# Reading an antibody interface on an IS110 family transposase

A serine on a loop of the target, between a threonine and an aspartate, draws contacts from both chains of the starting antibody. Beside this loop lies a helix bearing lysines and a phenylalanine. The target is an IS110 family transposase from Corynebacterium, possibly just one domain of it, and the binder is an antibody Fv.

Target sequence: MAYDFVIGMDVGKYFHHACVLDPQGRQVLSKRINQHEGSLRKIFGKFLTSDAEVLVVVDQPNNIGRLTVTVAQAIGADVRYLPGL

Starting design: VH: QVQLVQSGAEVKKPGSSVKVSCKASGGSLDDYTISWVRQAPGQGLEWMGGILPDAGYANYAQKFQGRVTITADESTSTAYMELSSLRSEDTAVYYCARVEHLYSYSSGRYTRIMDIWGQGTTVTVSS VL: QSALTQPASVSASPGQSITISCTGTSSDVGSLKGVSWYQQHPGKAPKLLIFDVSKRPSGVSHRFSGSKSGNTASLTISGLQAEDEADYYCSSDGRYFIDVFGTGTKVTVL

Computed backbone of the complex, before any changes:
């Protein structure tokens, strides 16, 4: 499956680093995001307009990454775990 | 109470370039897209391109690819549109618009709307 | 690229209803995934009337309604009033933050 955007998440206890790539691998956005549902919905939702296919890749899907995974799935993004992201 | 204030009218010769500014007052551009839309006399609205100001990521309508450059200065909440190699058919009013990204709970989808528009900048290209 | 076609003009008498069509294309930006409608009075910037096919922003009259069927979106103005005389544009959003406007329709109140 081809994705319109891939969002790499370096998850942390208090904040995350998000890096967004387009299909050509060009960096669209690199930004620090607070560990907060509203902030996560805002960043992911920006890329879901026009029925875009979005993949969220997390480096830790455990307790620290659980909110990120939950929010991404809730708004219609696919989620993948990739160690050593 | 956010307003988009554009730079003043310009008269240009064919072959030159124009750079129009669009400043947000009373707010920030960080969470929005900025679109540029033009309208030639007696003609319809024509989307030219847009930018994510916090990223500098811009895309353009194919018609303008190679002649238009859209940039943003996040620190001053200002976006810019530069159109090069001007021709007489580039005579138009140029608008900037703030694009909001909305979630609709009833449809379960995100959509984009142009909710705030600048006053327009008239660019006249003549010899 | 164009992509969204509207009739050039529509006219009717006060109190009547009109419908403006917006026909898309097979292209990404023309496929009517999200549809907005804008009203523009002479000399003024456009104003949002309808978004997400059928939703009205706060402050927009219930006389404006939107719908979509197949590859055609429609704006209906019921109870036509003199102030409705304006140009109307549909808009569709494509992937990668690319948008497009329809060709525009001049509404004349007779």
């Amino acid at each position: 499956m081809a994705y319109d955007f891939v969002i790499g998440m370096d998850v942390g206890k208090y904040f995350h680093h998000a890096c967004v790539l387009d299909p050509q691998g060009r960096q669209v956005l690199s930004k620090r995001i607070n560990q907060h549902e509203g902030s996560l919905r805002k960043i992911f939702g920006k890329f879901l307009t026009s029925d875009a296919e979005v993949l969220v890749v997390v480096d830790q899907p455990n307790n620290i990454g659980r909110l990120t995974v939950t929010v991404a799935q809730a708004i219609g993004a696919d989620v993948r775990y990739l160690p050593g992201l | 109470q956010v307003q988009l204030v554009q730079s003043g009218a310009e008269v240009k010769k064919p072959g030159s370039s124009v750079k129009v500014s669009c400043k947000a007052s009373g707010g920030s551009l960080d969470d929005y897209t900025i679109s540029w839309v033009r309208q030639a006399p007696g003609q319809g609205l024509e989307w030219m391109g847009g930018i994510l100001p916090d990223a500098g990521y811009a895309n353009y309508a194919q018609k303008f690819q190679g002649r238009v450059t859209i940039t943003a200065d996040e620190s001053t909440s200002t976006a810019y549109m530069e159109l090069s190699s001007l021709r007489s058919e580039d005579t138009a009013v140029y608008y900037c618009a703030r694009v909001e990204h909305l979630y609709s709970y009833s449809s379960g989808r995100y959509t984009r709307i142009m909710d705030i528009w600048g006053q327009g900048t008239t660019v006249t290209v003549s010899s | 690229q164009s992509a969204l076609t509207q009739p050039a003009s529509v006219s009717a008498s006060p109190g009547q209803s009109i419908t403006i069509s917006c026909t898309g294309t097979s292209s990404d930006v023309g496929s009517l995934k999200g549809v907005s409608w804008y009203q523009q009075h002479p000399g003024k910037a456009p104003k949002l009337l309808i978004f997400d096919v059928s939703k009205r922003p706060s402050g927009v009259s219930h006389r404006f309604s939107g719908s979509k069927s197949g590859n055609t979106a429609s704006l209906t103005i019921s109870g036509l009033q003199a102030e409705d005389e304006a140009d109307y544009y549909c808009s569709s959003d494509g992937r990668y933050f690319i948008d497009v406007f329809g060709t525009g329709t001049k509404v004349t109140v007779l």

Every structure and every change in binding described here is computed, not measured. H: and L: mark the binder's heavy and light chains, each numbered sequentially, and residues without a prefix belong to the target. Each variant makes one substitution in the parent, meaning the best design so far.

## 1. H:D54I

What happens when isoleucine replaces this aspartate in CDR-H2?

Result: The substitution is predicted to be very harmful. In the parent, H:D54 forms salt bridges with K31 and K46, whereas the variant cannot be placed on the target with confidence. A branched, hydrophobic side chain is probably a poor neighbour for these positively charged lysines. H:D54 stays.

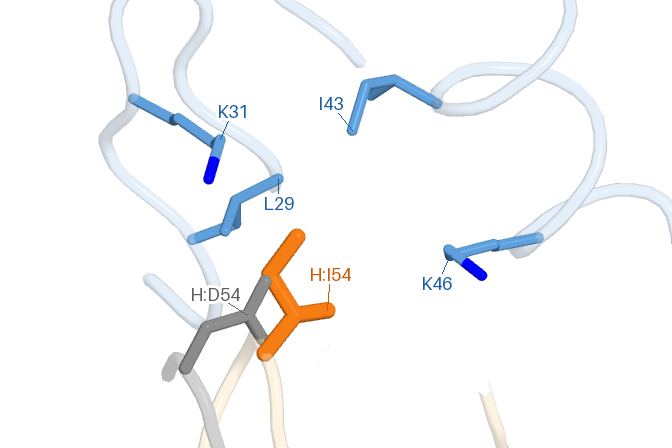
H:D54I near target L29, K31, I43 and K46, with the old side chain in gray, the new one in orange and target residues in blue. Throughout, dashed lines are the polar contacts of just the one model drawn; a bond that most other predictions lack is treated as absent in the text.

## 2. H:Y57W

How does tryptophan compare with tyrosine at this CDR-H2 position?

Result: The change is predicted to be harmless, though it brings no gain. H:Y57 lies against D22, R26 and V28 and hydrogen-bonds to D22 and R26. Tryptophan keeps only the V28 contact, and the bond from H:N59 to R26 also disappears. These polar contacts at the edge of the site therefore seem dispensable. The parent is kept.

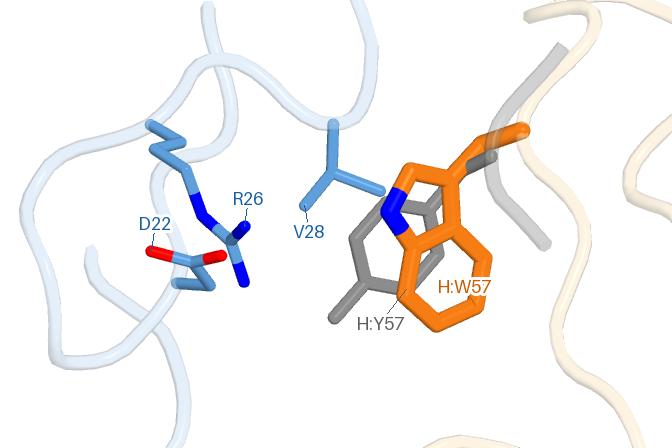
H:Y57W with target D22, R26 and V28.

## 3. H:H101Y

What does exchanging histidine for tyrosine do in CDR-H3?

Result: The variant performs about as well as the parent in silico. Both rings rest against K46, and the longer tyrosine also reaches T49. Meanwhile L:D93 loses a hydrogen bond to S50. There appears to be room for a larger ring here, but no clear reward for it, and H:H101 remains.

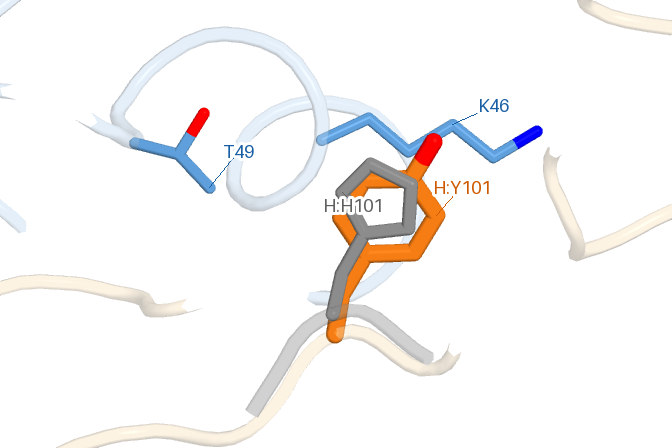
H:H101Y alongside target K46 and T49.

## 4. H:Y110I

What follows if this CDR-H3 tyrosine becomes isoleucine?

Result: Predicted binding is sharply diminished. H:Y110 sits against G45, L48 and T49, where the target helix runs into the loop. With isoleucine, no reliable bound arrangement emerges, so there are no new contacts to compare. One possibility is that a side chain branching so close to its backbone fits badly here. The substitution is dropped.

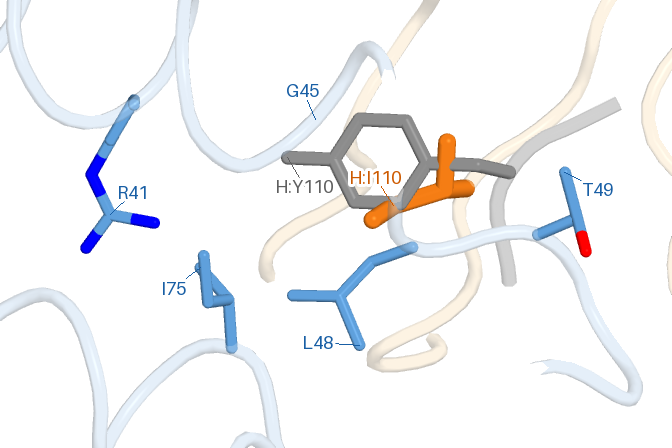
H:Y110I shown with target R41, G45, L48, T49 and I75.

## 5. L:D93S

How does the design respond to serine in place of this CDR-L3 aspartate?

Result: The variant outperforms the parent in silico. L:D93 hydrogen-bonds to S50 through both its backbone and its side chain, while serine only grazes that residue. The bonds from H:N59 to R26 and from H:R112 to S50 vanish too, so the contacts do not explain the gain. Removing a negative charge near a loop that carries D51 may help. L:D93S is carried forward into the new parent.

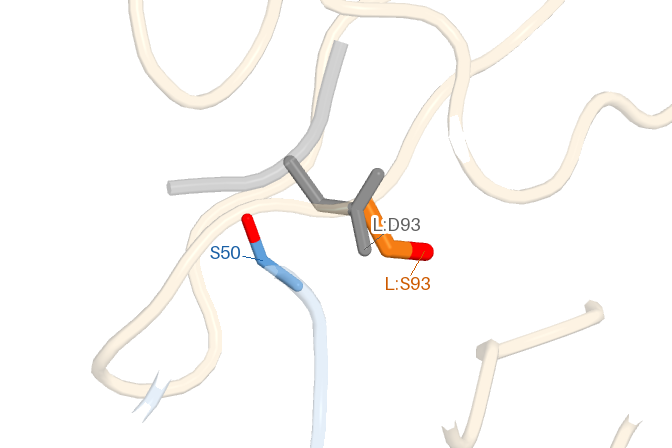
L:D93S next to target S50.

## 6. L:Y96L

What is the effect of leucine at this tyrosine position in CDR-L3?

Result: The substitution is predicted to be harmful. L:Y96 covers D4, F5 and P23 and hydrogen-bonds to D4. Leucine retains the hydrophobic contacts with F5 and P23 but loses D4 entirely, and L:R95 lets go of the D51 backbone. Tyrosine probably suits this mixed surface because it offers a ring to the nonpolar residues and a hydroxyl to the acid. It is retained.

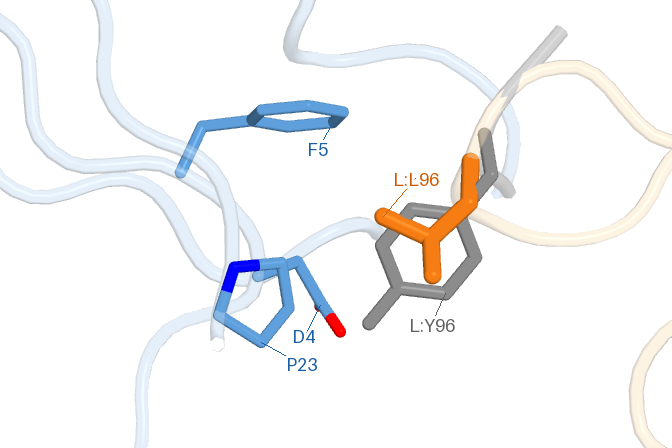
L:Y96L with target D4, F5 and P23.

## 7. L:R95P

How does the design fare with proline replacing the neighbouring CDR-L3 arginine?

Result: The variant underperforms in silico. L:R95 forms a salt bridge with D4, hydrogen-bonds to the D51 backbone and lies against A52. Proline merely brushes S50 and A52, and H:R112 loses its bond to T49. The missing charge and reach are the likely cause, although proline may also constrain the loop. The parent stands.

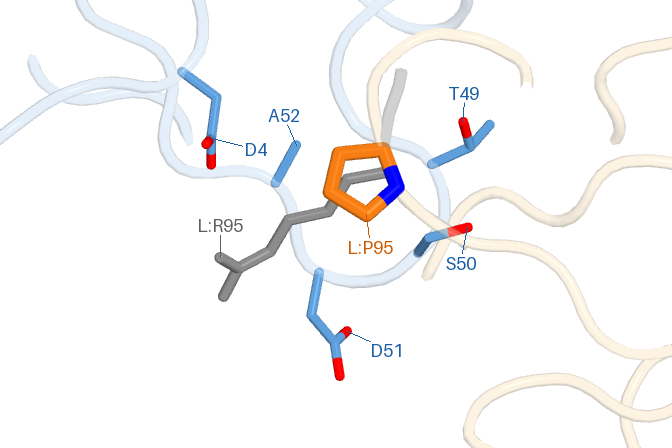
L:R95P near target D4, T49, S50, D51 and A52.

## 8. H:R112I

What happens when this CDR-H3 arginine gives way to isoleucine?

Result: A large loss of binding is predicted. H:R112 both touches T49 and hydrogen-bonds to it. Isoleucine preserves the touch, but its side chain cannot form the bond, and the link from L:R95 to the D51 backbone is lost as well. This polar loop seems to need a hydrogen-bonding partner more than a hydrophobic one. H:R112 stays.

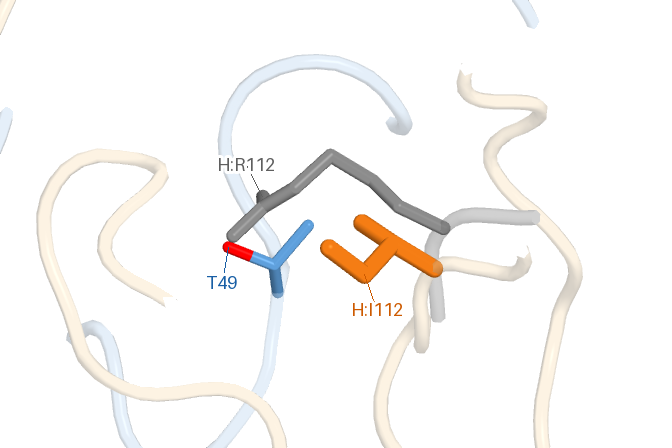
H:R112I beside target T49.

## 9. H:Y110N

How does asparagine perform in place of the CDR-H3 tyrosine?

Result: This substitution is predicted to be harmless, with no real advantage. In the current parent, H:Y110 contacts G45, L48, T49 and I75. Asparagine stays against G45, hydrogen-bonds to its backbone and makes a main-chain bond with L48.

The rest of the heavy chain adjusts. H:D54 loses its salt bridges to K31 and K46, and H:L52 leaves F47, while new bonds involving backbone atoms join H:D31 to K46, H:D54 to S30 and H:A58 to R26. These gains may offset the losses. A ring is apparently not essential at H:110, but the parent is unchanged.

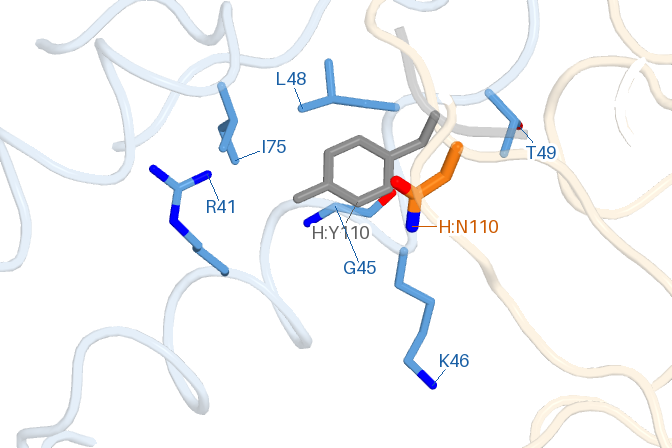
H:Y110N with target R41, G45, K46, L48, T49 and I75.

## 10. L:F97Y

What does adding a hydroxyl to this CDR-L3 phenylalanine do?

Result: The variant underperforms badly in silico. L:F97 nestles against K46 and F47. Tyrosine keeps the F47 contact and trades the packing against K46 for a hydrogen bond to its backbone, while L:R95 loses its bond to the D51 backbone. The hydroxyl may crowd a close-fitting spot, at a cost that the new bond does not repay. Phenylalanine is kept.

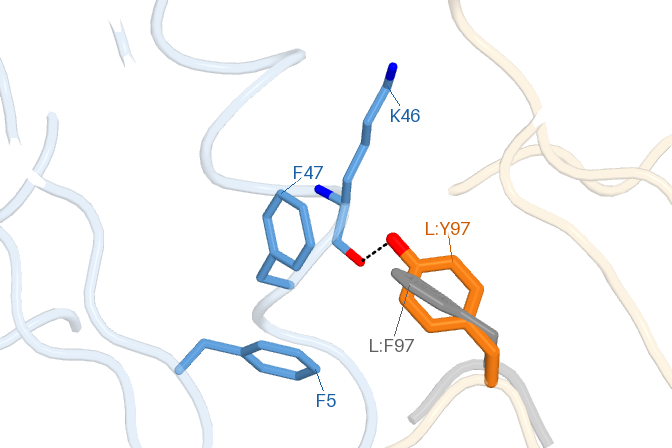
L:F97Y near target F5, K46 and F47.

## 11. L:R95Y

How does tyrosine compare with the arginine in CDR-L3?

Result: The exchange is predicted to be strongly harmful. Tyrosine rests against D4 and A52, but it reproduces neither arginine's salt bridge with D4 nor its bond to the D51 backbone. Together with the proline variant, this suggests that the position needs a long, positively charged side chain, and that bulk is no substitute. L:R95 remains.

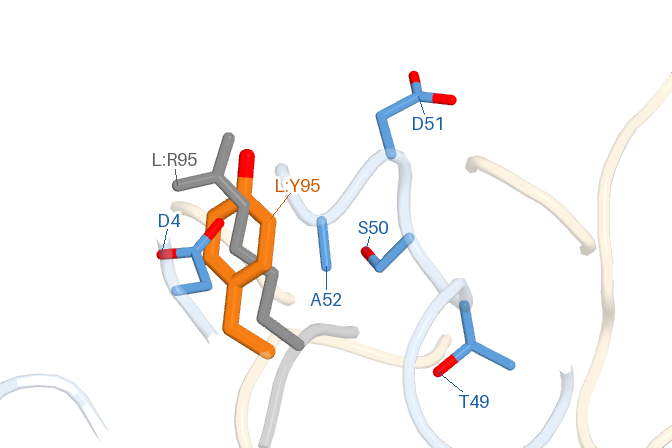
L:R95Y shown with target D4, T49, S50, D51 and A52.

## 12. H:Y110F

What happens when the CDR-H3 tyrosine loses its hydroxyl?

Result: Predicted binding is essentially unchanged. Phenylalanine keeps tyrosine's contacts with G45, L48 and I75, gives up T49 and gains a main-chain hydrogen bond with L48. Tyrosine, phenylalanine and asparagine all lack the branch at the β-carbon that isoleucine has, so shape near the backbone may matter more here than polarity. The parent keeps H:Y110.

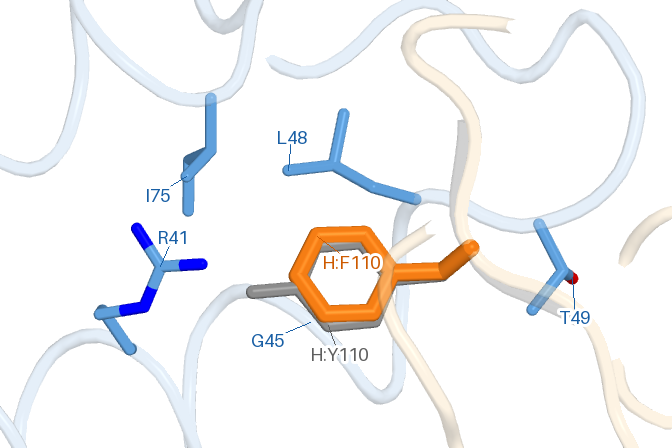
H:Y110F alongside target R41, G45, L48, T49 and I75.

## 13. L:D28Y

What is the effect of tyrosine at this aspartate position in CDR-L1?

Result: The substitution is predicted to diminish binding. Neither residue makes a consistent contact with the target, so the contacts offer no explanation. An indirect effect on the shape of CDR-L1 is possible. L:D28 is retained.

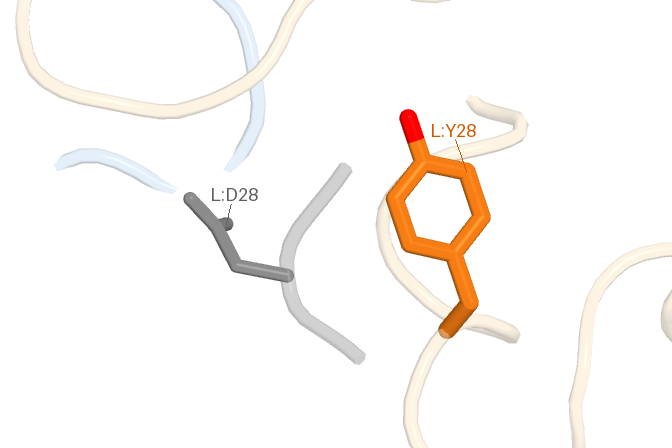
L:D28Y, with the old binder laid onto the new pose and no target residue close enough to be drawn.

## 14. H:L52I

How does the design respond when this CDR-H2 leucine becomes its isomer?

Result: The variant falls far below the parent in silico. Both side chains touch F47, so the local contact does not account for the drop. Elsewhere, the hydrogen bonds from H:R112 to T49 and from L:R95 to the D51 backbone are lost. Moving the branch closer to the backbone may disturb how the binder sits on the target. Leucine stays.

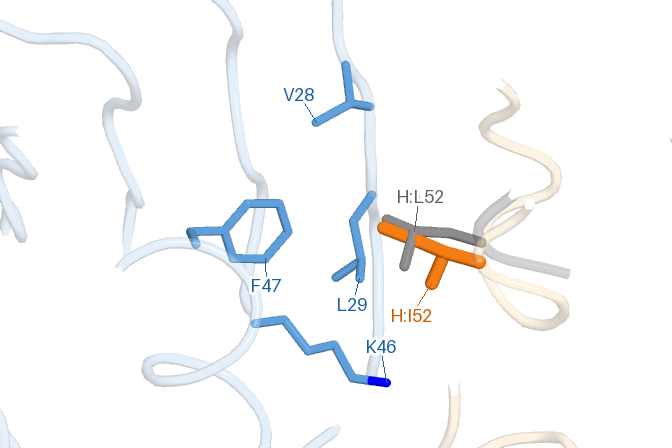
H:L52I with target V28, L29, K46 and F47.

## 15. L:S31N

What follows when asparagine replaces this CDR-L1 serine?

Result: The substitution is predicted to boost binding. L:S31 has no lasting contact with the target, whereas the longer asparagine hydrogen-bonds to S50. The backbone of L:D28 now bonds to S50 too, and H:R109 settles against L48.

In exchange, H:L52 leaves F47, H:D54 loses its salt bridge with K46, and H:Y110 leaves T49. A better hold on the loop around S50 plausibly outweighs these losses. L:S31N joins L:D93S in the parent.

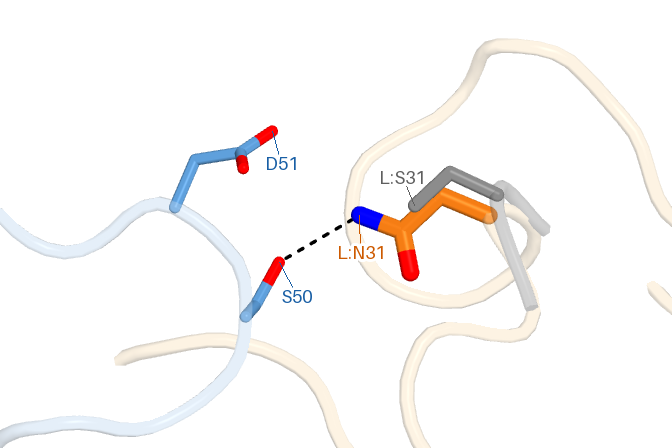
L:S31N near target S50 and D51.

## 16. L:R95P

How does proline at this CDR-L3 position fare in the updated parent?

Result: It is predicted to be very harmful. Here L:R95 forms a salt bridge with D4 and lies along D51 and A52, while proline only skims T49, S50 and A52. H:R109 also loses its contact with L48 and its bonds to the backbones of S50 and A52.

H:L52 regains F47, H:D54 regains its salt bridge with K46, and the H:D30 backbone bonds to K46. These contacts on the helix apparently cannot make up for the weaker hold on the loop and D4. The substitution is discarded.

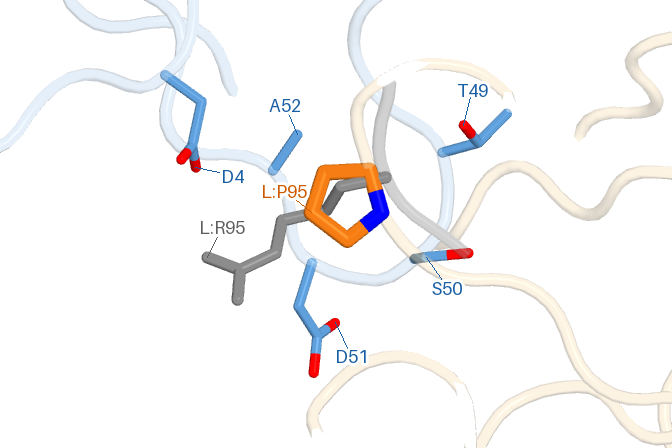
L:R95P in the updated parent, with target D4, T49, S50, D51 and A52.

## The best design

The best design carries L:D93S and L:S31N. It far outperforms the starting design in silico, although its modelled interface is only moderately confident.

Final design: VH: QVQLVQSGAEVKKPGSSVKVSCKASGGSLDDYTISWVRQAPGQGLEWMGGILPDAGYANYAQKFQGRVTITADESTSTAYMELSSLRSEDTAVYYCARVEHLYSYSSGRYTRIMDIWGQGTTVTVSS VL: QSALTQPASVSASPGQSITISCTGTSSDVGNLKGVSWYQQHPGKAPKLLIFDVSKRPSGVSHRFSGSKSGNTASLTISGLQAEDEADYYCSSSGRYFIDVFGTGTKVTVL

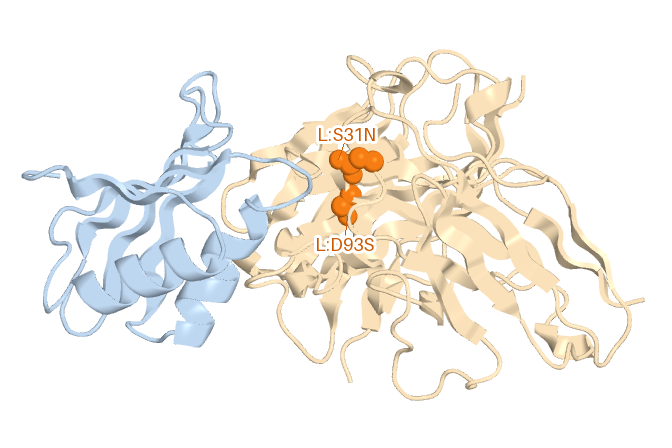
The whole final complex, with the target in pale blue, the binder in pale orange and the side chains that differ from the start as orange spheres.

## What this target wants from a binder

The predictions favor polar partners for the target loop from T49 to A52. Asparagine at L:31 and arginine at H:112 supply hydrogen bonds to S50 and T49, supported in the final model by L:D28, L:K33 and H:R109. At L:93, a small neutral serine is preferred to aspartate, even though it makes less contact.

Around D4, the predictions favor a positive arginine at L:95 and a tyrosine at L:96 that can both bond to the acid and cover F5 and P23. Against K46 and F47, L:97 does better as phenylalanine, without a hydroxyl. Near K31, aspartate suits H:54, although its salt bridges can be traded for other contacts.

There is more freedom at H:57 and H:101, which each accept another aromatic ring, and at H:110, which accepts tyrosine, phenylalanine or asparagine. The predictions argue against isoleucine at H:52, H:54, H:110 and H:112, proline or tyrosine at L:95, leucine at L:96, and tyrosine at L:28 or L:97.